# Fitting a nanobody to FT-interacting protein 7

This site asks a binder to handle two kinds of chemistry at once. Its strands present aromatic and aliphatic side chains alongside backbone groups that can form hydrogen bonds, while the surrounding loops carry charged residues, mostly basic. A binder has to cover the greasy patches without leaving polar groups buried and unpaired.

The target is FT-interacting protein 7 from Pentapetalae, possibly a single domain of it: MNSTRSKVYFSPTLHYLRVHVIAAQDLVPSDKSRPPDPIVRVELGNQGRTTRPSSMKTINPEWNEELMYVAWEPFNENIVVSVEDKDEVIGRVLIPLRNVKRRVENAKLPDAQWFGLQKPSLVKDEGGRRKINSLVEFIFDLP

The starting nanobody (VHH) is: EVQLVESGGGLVQAGGSLRLSCVASGIDIEFYTMAWYRQPPGNERDWVATIILTKTSYADSVKGRFTVSRDNAKNTLYLQMNSLEPEDTATYYCWDNENDIWGQGTLVTVSS

Computed backbone of the complex, before any changes:
């Protein structure tokens, strides 16, 4: 037997995901007696980051913040977005990383998109409707 | 179970129009983030348009030419495509973000 075993370790290709957290609309406050003080938590695997609170306490906040993450091929993970009001999650959405278009070098930033938030527990109403009408706007940039 | 079925594709000459439909079952699309993507021959799938509640978003390449809409009573998503160009030739898919479910696609061919 003349097999020589060469150990070649292939590292996953490394990418940097930028998540531009732009705005939200029609948030439902955790406490109806006060304006919400919302932040956005964005998680990719073990990487979690948050925005600062918006400058105005409103159900229609703007953050305009960029959060940075390390991503590897294959892109099997979901981007987990949670909108929090005083440490309570008031809406969540999952965006599959595999559905984020790769940006080629020197291309312009991808267009912003609005996403519907779901209740933190995925309890659906009659006929499959969610009761929450809150929206969040992102740009997902994966060069 | 959630199912999305696209239709309305076909052969059209440049400058023409088509309307694509995506009939959904198992969800109420009014409250779901729904999108159109397209896959040109030999290329990766590209985002085209997204609709959620009253908000719509479009890729720059289709702004002003394509309009996404829905009919909640028919639980159907539409893509109105005007001023079609040969570069719009692709298989068009609808997508349900919440369930990560795709339709089977409908082919649009734009001839010069």
């Amino acid at each position: 037997m003349n097999s020589t075993r060469s150990k070649v370790y292939f590292s996953p290709t490394l990418h940097y995901l930028r998540v531009h957290v732009i705005a939200a609309q029609d948030l439902v406050p955790s406490d109806k007696s006060r304006p919400p003080d919302p932040i956005v938590r964005v998680e990719l695997g073990n990487q979690g980051r948050t925005t600062r609170p918006s400058s105005m306490k409103t159900i229609n906040p703007e953050w305009n913040e960029e959060l940075m993450y390390v991503a590897w091929e294959p892109f099997n993970e979901n981007i987990v977005v949670s909108v929090e009001d005083k440490d309570e999650v008031i809406g969540r959405v999952l965006i599959p990383l595999r559905n984020v278009k790769r940006r080629v070098e020197n291309a312009k930033l991808p267009d912003a998109q609005w996403f519907g938030l779901q209740k933190p527990s995925l309890v659906k109403d009659e006929g499959g409707r969610r009761k929450i009408n809150s929206l969040v706007e992102f740009i997902f940039d994966l060069p | 179970e959630v199912q999305l079925v696209e239709s309305g594709g076909g052969l059209v000459q440049a400058g023409g129009s088509l309307r694509l439909s995506c009939v959904a079952s198992g969800i109420d699309i009014e409250f779901y983030t729904m999108a159109w993507y397209r896959q040109p021959p030999g290329n990766e799938r590209d985002w085209v348009a997204t609709i959620i509640l009253t908000k719509t978003s479009y890729a720059d390449s289709v702004k002003g030419r394509f309009t996404v809409s829905r009919d909640n009573a028919k639980n159907t998503l539409y893509l109105q495509m005007n001023s079609l160009e040969p570069e719009d030739t692709a298989t068009y898919y609808c997508w349900d973000n919440e369930n990560d479910i795709w339709g089977q696609g409908t082919l649009v061919t734009v001839s010069s």

Numbering runs sequentially along each chain, with no antibody scheme applied. None of these binders has been made or assayed, so every structure and binding effect is a prediction. Each candidate is built from and compared with the baseline, meaning the best design up to that point. All replacements are in the binder.

## 1. F31I and I52Y

Together, F31I and I52Y are predicted to be deleterious, and the baseline stands. Phe31 in CDR1 has no persistent target contact, whereas Ile52 in CDR2 rests against the target's Trp114, Phe115, Gly116 and Leu135. The candidate cannot be placed reliably on the target. Tyrosine may be too large for that spot, but the two replacements cannot be judged separately.

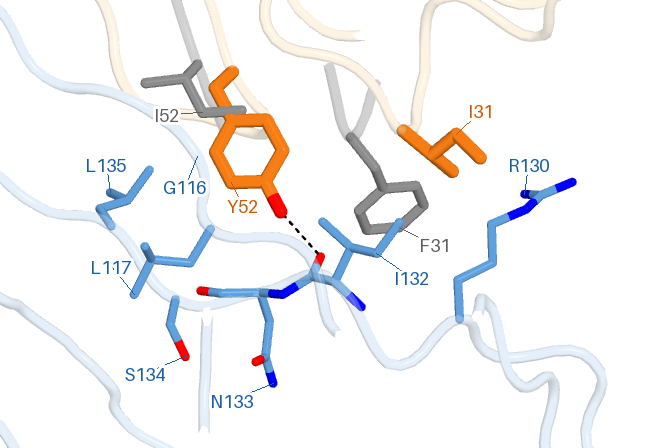
I52Y and F31I near the target's Gly116, Arg130, Asn133 and Leu135, with old side chains gray, new ones orange and target residues blue. The close-ups each come from a single predicted structure, whose polar contacts are dashed; the description keeps to bonds found in a majority of the models.

## 2. D28N and Y58W

The pair D28N and Y58W is predicted to be neutral, so neither is kept. Asp28 in CDR1 forms a salt bridge with the target's Arg129, while uncharged Asn28 finds no lasting partner. In CDR2, Trp58 only grazes the target's Asp111, as Tyr58 does. Unless the effects cancel, the salt bridge seems to contribute little.

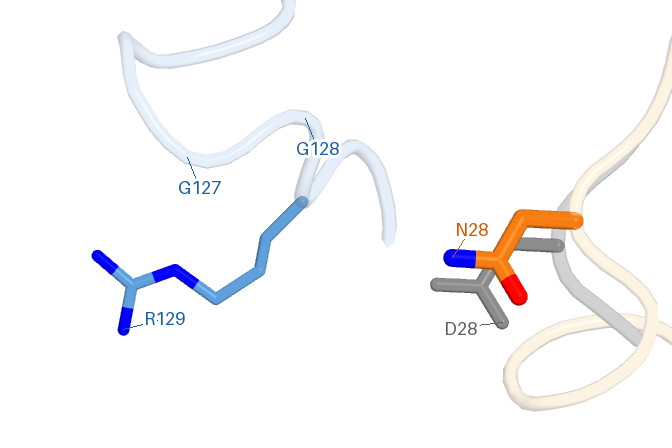
D28N beside the target's Gly127, Gly128 and Arg129.

## 3. F31P

With F31P the nanobody is more likely to bind, by the model, and this becomes the baseline. Where Phe31 has no regular partner, Pro31 brushes the target's Arg130 and Ile132. The binder's Asn97 meanwhile loses its packing against the target's Phe115. These contacts hardly explain a gain, though proline's restricted backbone might favor a useful CDR1 shape.

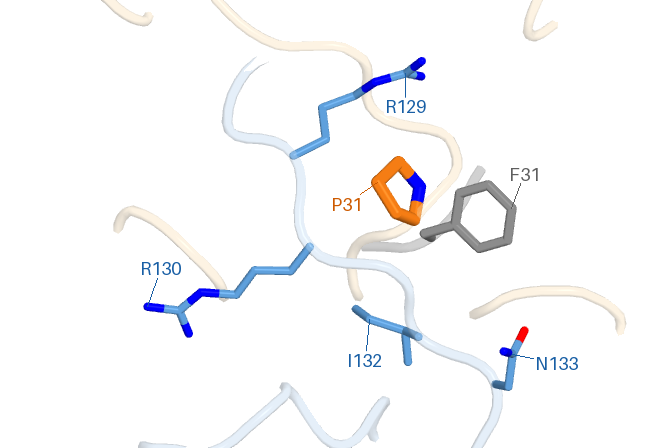
F31P with the target's Arg129, Arg130, Ile132 and Asn133.

## 4. Y32K

Y32K is predicted to be strongly deleterious and is dropped. In the baseline, Tyr32 of CDR1 hydrogen-bonds to the backbone of the target's Arg130. Lysine exchanges the ring and hydroxyl for a flexible chain ending in a charge, and no dependable binding orientation emerges. That leaves no new contacts from which to read a cause.

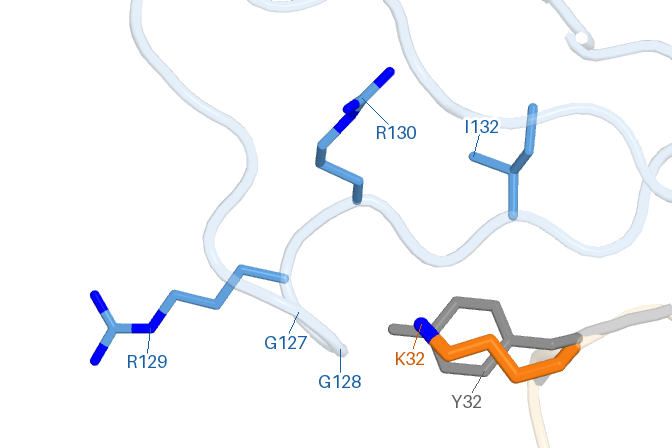
Y32K alongside the target's Gly128, Arg129, Arg130 and Ile132.

## 5. N97L and D100E

Combining N97L and D100E makes binding far less likely, by the model, and both are discarded. These CDR3 positions hold polar contacts in the baseline: Asn97 hydrogen-bonds to the backbone of the target's Leu94, and Asp100 pairs with the target's Arg98. Leucine's side chain cannot hydrogen-bond, and glutamate extends the charge by one carbon. The candidate's placement is uncertain, and either replacement could be responsible.

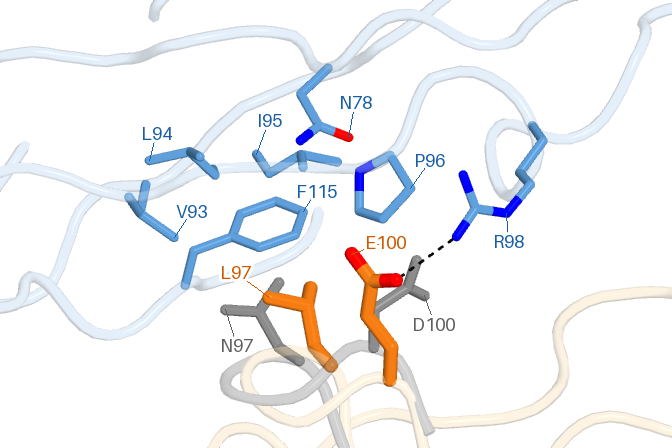
N97L and D100E near the target's Leu94, Pro96, Arg98 and Phe115.

## 6. D28Y

For D28Y the prediction is severely deleterious, leaving the baseline as it is. The salt bridge from Asp28 to the target's Arg129 is no longer possible, and the complex has no well-defined arrangement. Since the Asn28 candidate also loses that bridge and is predicted to be neutral, the bulky ring is a more plausible culprit than the missing charge.

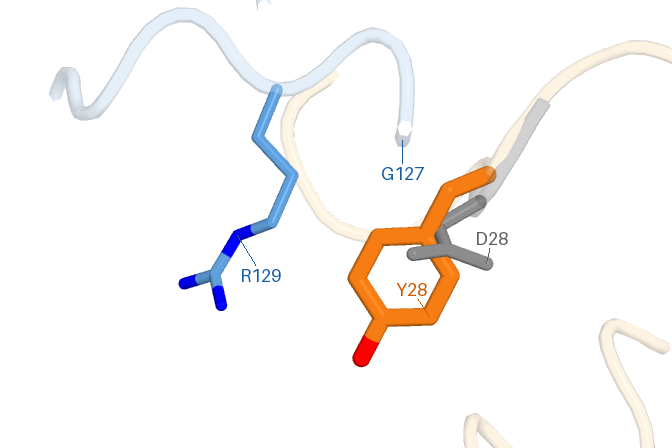
D28Y next to the target's Gly127 and Arg129.

## 7. T33R

The T33R candidate is much less likely to bind, by the model, and is set aside. Thr33 in CDR1 lies against the target's Phe115 and hydrogen-bonds to the backbone of Gly116, a double role that suits a short side chain with both a methyl and a hydroxyl. With arginine, no convincing complex forms. Its long, charged side chain probably cannot fit so close to the strand.

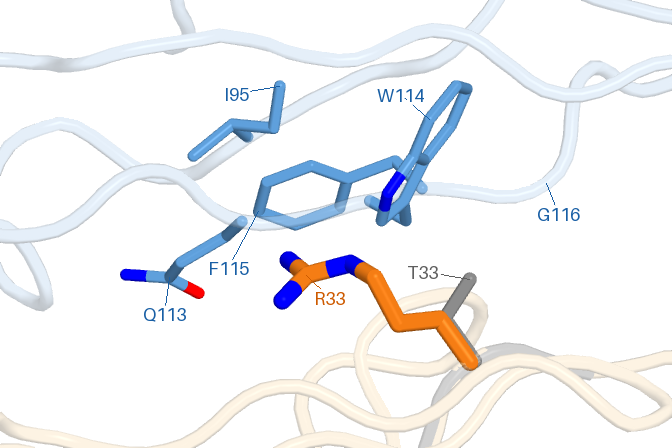
T33R laid onto the earlier design's pose, with the target's Gln113, Trp114, Phe115 and Gly116.

## 8. Y32R

Y32R is predicted to be beneficial and joins Pro31 in the baseline. The hydrogen bond from Tyr32 to the target's Arg130 backbone disappears, and Arg32 makes no sustained contact in its place, so the contacts do not explain the gain. The result does change how to read Y32K: neither positive charge nor loss of that bond can alone account for it, because arginine shares both.

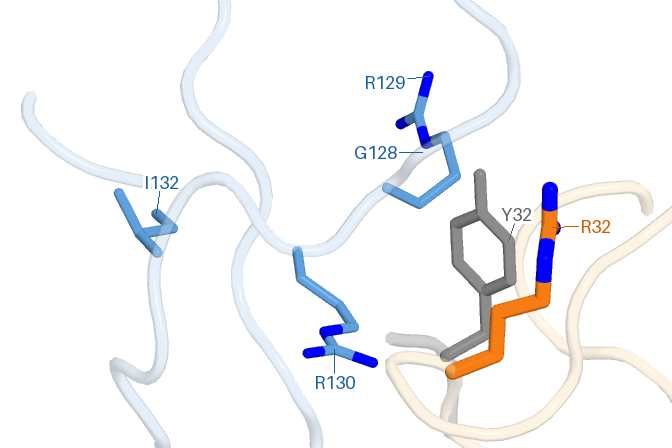
Y32R near the target's Gly128, Arg129, Arg130 and Ile132.

## 9. E98M

A large deleterious effect is predicted for E98M, so the binder keeps Glu98. Both glutamate and methionine at this CDR3 position lean on the target's Gln118, and that shared contact cannot explain the difference. One inference is that a negative charge suits the neighborhood of the target's arginine-rich loop, and methionine offers similar length without it.

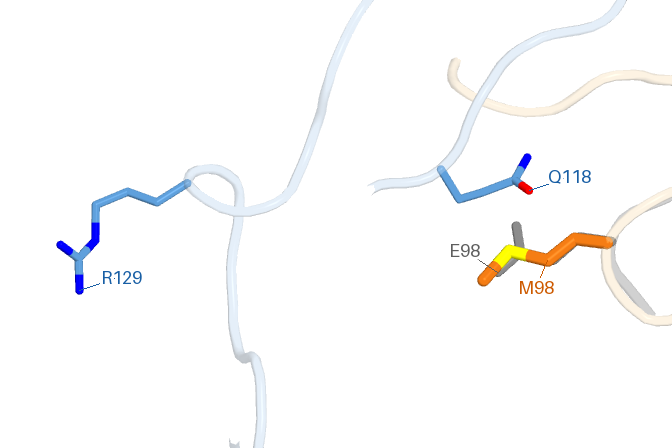
E98M with the target's Gln118 and Arg129.

## 10. P31F and I52V

P31F with I52V makes binding more likely, by the model, and both carry forward alongside Arg32. Pro31 has no consistent contact in this baseline, and the restored Phe31 only skims the target's Arg129 and Asn133. Val52, one carbon smaller than isoleucine, still nestles against the target's Trp114, Phe115 and Leu135 but gives up Gly116.

The smaller side chain may let CDR2 sit more comfortably, though neither replacement is tested alone. Evidently the earlier gain from proline does not make it a requirement.

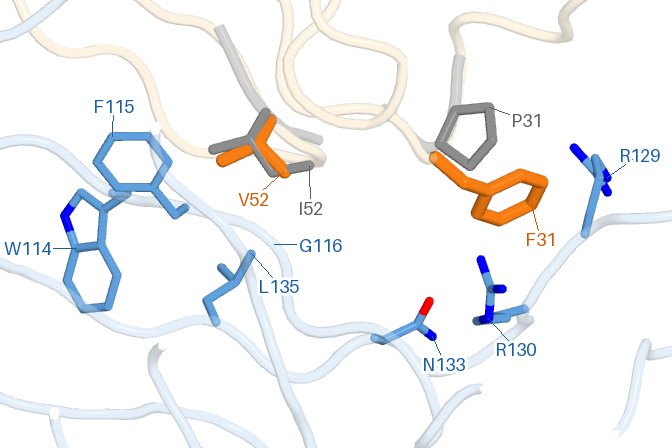
I52V and P31F among the target's Trp114, Phe115, Arg129, Asn133 and Leu135.

## 11. D28E

D28E comes out as neutral in the prediction and is not adopted. Glu28 keeps the negative charge but does not maintain Asp28's salt bridge to the target's Arg129. As with asparagine, the bridge goes at no apparent cost, which suggests that it is dispensable.

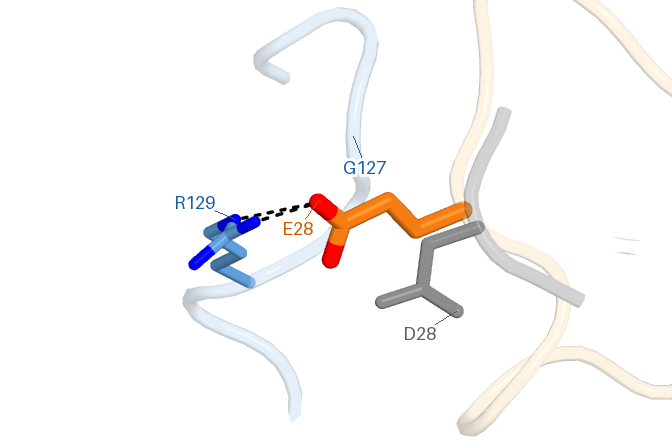
D28E close to the target's Gly127 and Arg129.

## 12. M34L

M34L leaves the nanobody about as likely to bind, by the model, and Met34 stays. Neither residue at this CDR1 position engages the target in a lasting way. This side chain usually points into a nanobody's core, where a hydrophobic residue of similar size can plausibly substitute.

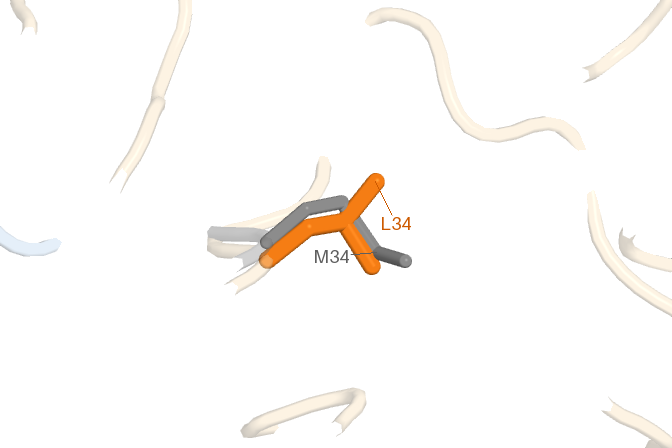
M34L, with no target residue close enough to be drawn.

## 13. T50H

The predicted effect of T50H is deleterious, and the baseline holds. Thr50 in CDR2 hydrogen-bonds to the target's Gln113. His50 instead bonds to the backbone of the target's Trp114 and presses against Phe115. The new contacts look attractive, but they apparently fail to make up for losing Gln113 or for accommodating a larger ring.

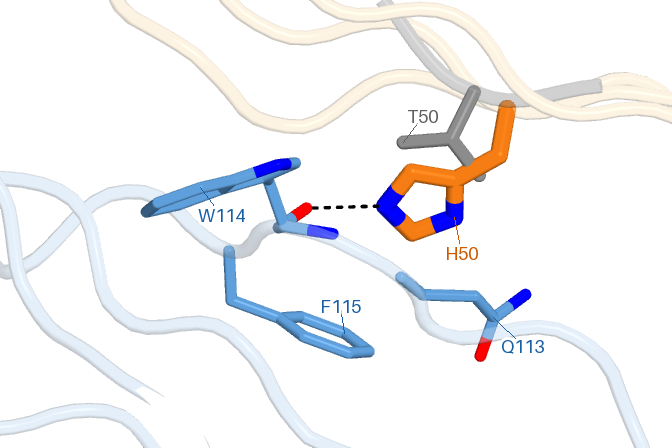
T50H facing the target's Gln113, Trp114 and Phe115.

## 14. N97L

On its own, N97L is predicted to be highly deleterious and is rejected. Leu97 settles against the target's Val93, Ile95 and Phe115, and the binder's Glu98 gains a hydrogen bond to the target's Gln118. However, Asn97's bond to the Leu94 backbone is gone.

Covering a backbone polar group without pairing it probably costs more than the hydrophobic packing returns. N97L could therefore explain candidate 5, although the baseline differs and the effect of D100E remains unknown.

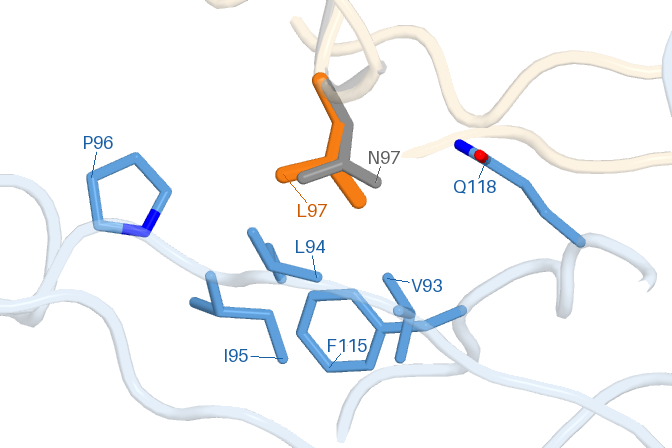
N97L against the target's Val93, Leu94, Ile95 and Phe115.

## 15. F31K

With F31K, binding becomes less likely, by the model, so Phe31 remains. Lys31 trades phenylalanine's glancing contacts with the target's Arg129 and Asn133 for a hydrogen bond to Asn133. That bond may be worth little near solvent, and a positive charge at this particular position may sit poorly beside the target's basic loop.

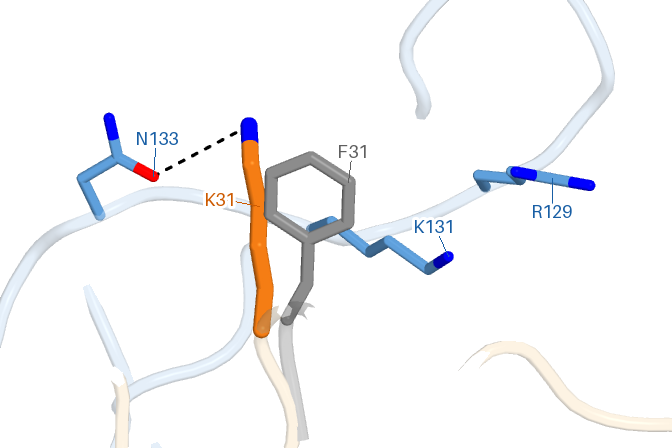
F31K beside the target's Arg129, Lys131 and Asn133.

## 16. V52F

V52F is predicted to be sharply deleterious and is not kept. Val52 touches the target's Trp114, Phe115 and Leu135, whereas Phe52 retains only Leu135 of these and reaches toward Gly116 and Asn133. The binder's Trp95 gains contact with the target's Phe115, but its Leu53 loses Leu135. The ring seems too large and disturbs the CDR2 packing, consistent with the candidate carrying Tyr52.

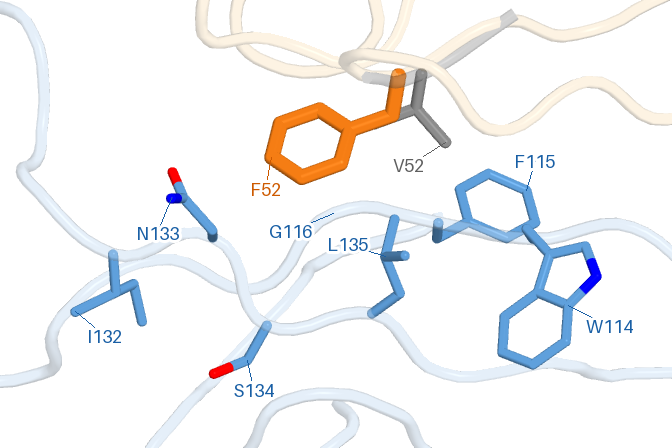
V52F amid the target's Trp114, Phe115, Gly116, Asn133 and Leu135.

## What the predictions favor

The best design is candidate 10, which differs from the start by Y32R and I52V. It is far more likely to bind than the starting nanobody, by the model, although confidence in its interface is moderate.

Its sequence is: EVQLVESGGGLVQAGGSLRLSCVASGIDIEFRTMAWYRQPPGNERDWVATIVLTKTSYADSVKGRFTVSRDNAKNTLYLQMNSLEPEDTATYYCWDNENDIWGQGTLVTVSS

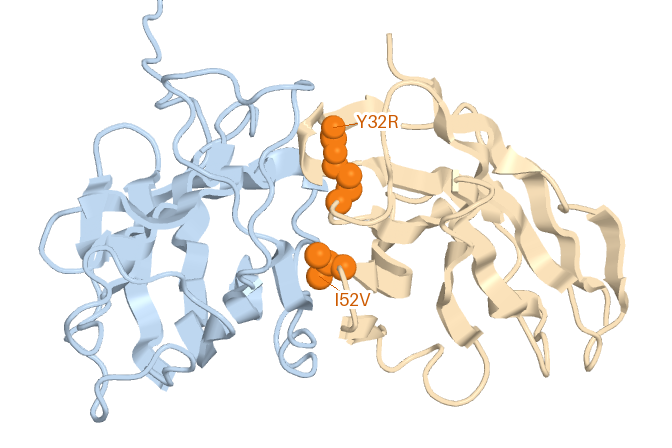
The final complex, with the target pale blue, the binder pale orange and side chains that differ from the start as orange spheres.

The predictions favor compact side chains against the target's strands. On the binder, that means a small branched hydrophobe at position 52 for the target's Trp114, Phe115 and Leu135. It also means short polar residues: Thr33 for the Gly116 backbone, Thr50 for Gln113 and Asn97 for the Leu94 backbone. Binder position 98 favors glutamate over methionine, and in the final model it forms a salt bridge with the target's Arg130.

Other binder residues support the modelled interface but are not tested individually. Trp47 covers the target's Asp111 and Gln113, Leu53 and Lys55 meet Leu135, and Trp95 rests on Pro96. The binder's Asp60, Lys63 and Asp100 pair with the target's Lys108, Asp111 and Arg98, respectively.

The edge of CDR1 is less easily rationalized. Position 28 tolerates modest polar side chains, position 31 does well with phenylalanine or proline depending on context, and position 32 favors arginine without a clear contact to explain it. The predictions argue against aromatic rings at 28, 50 and 52, arginine at 33, lysine at 31 or 32, and trading the backbone hydrogen bond at 97 for hydrophobic contact.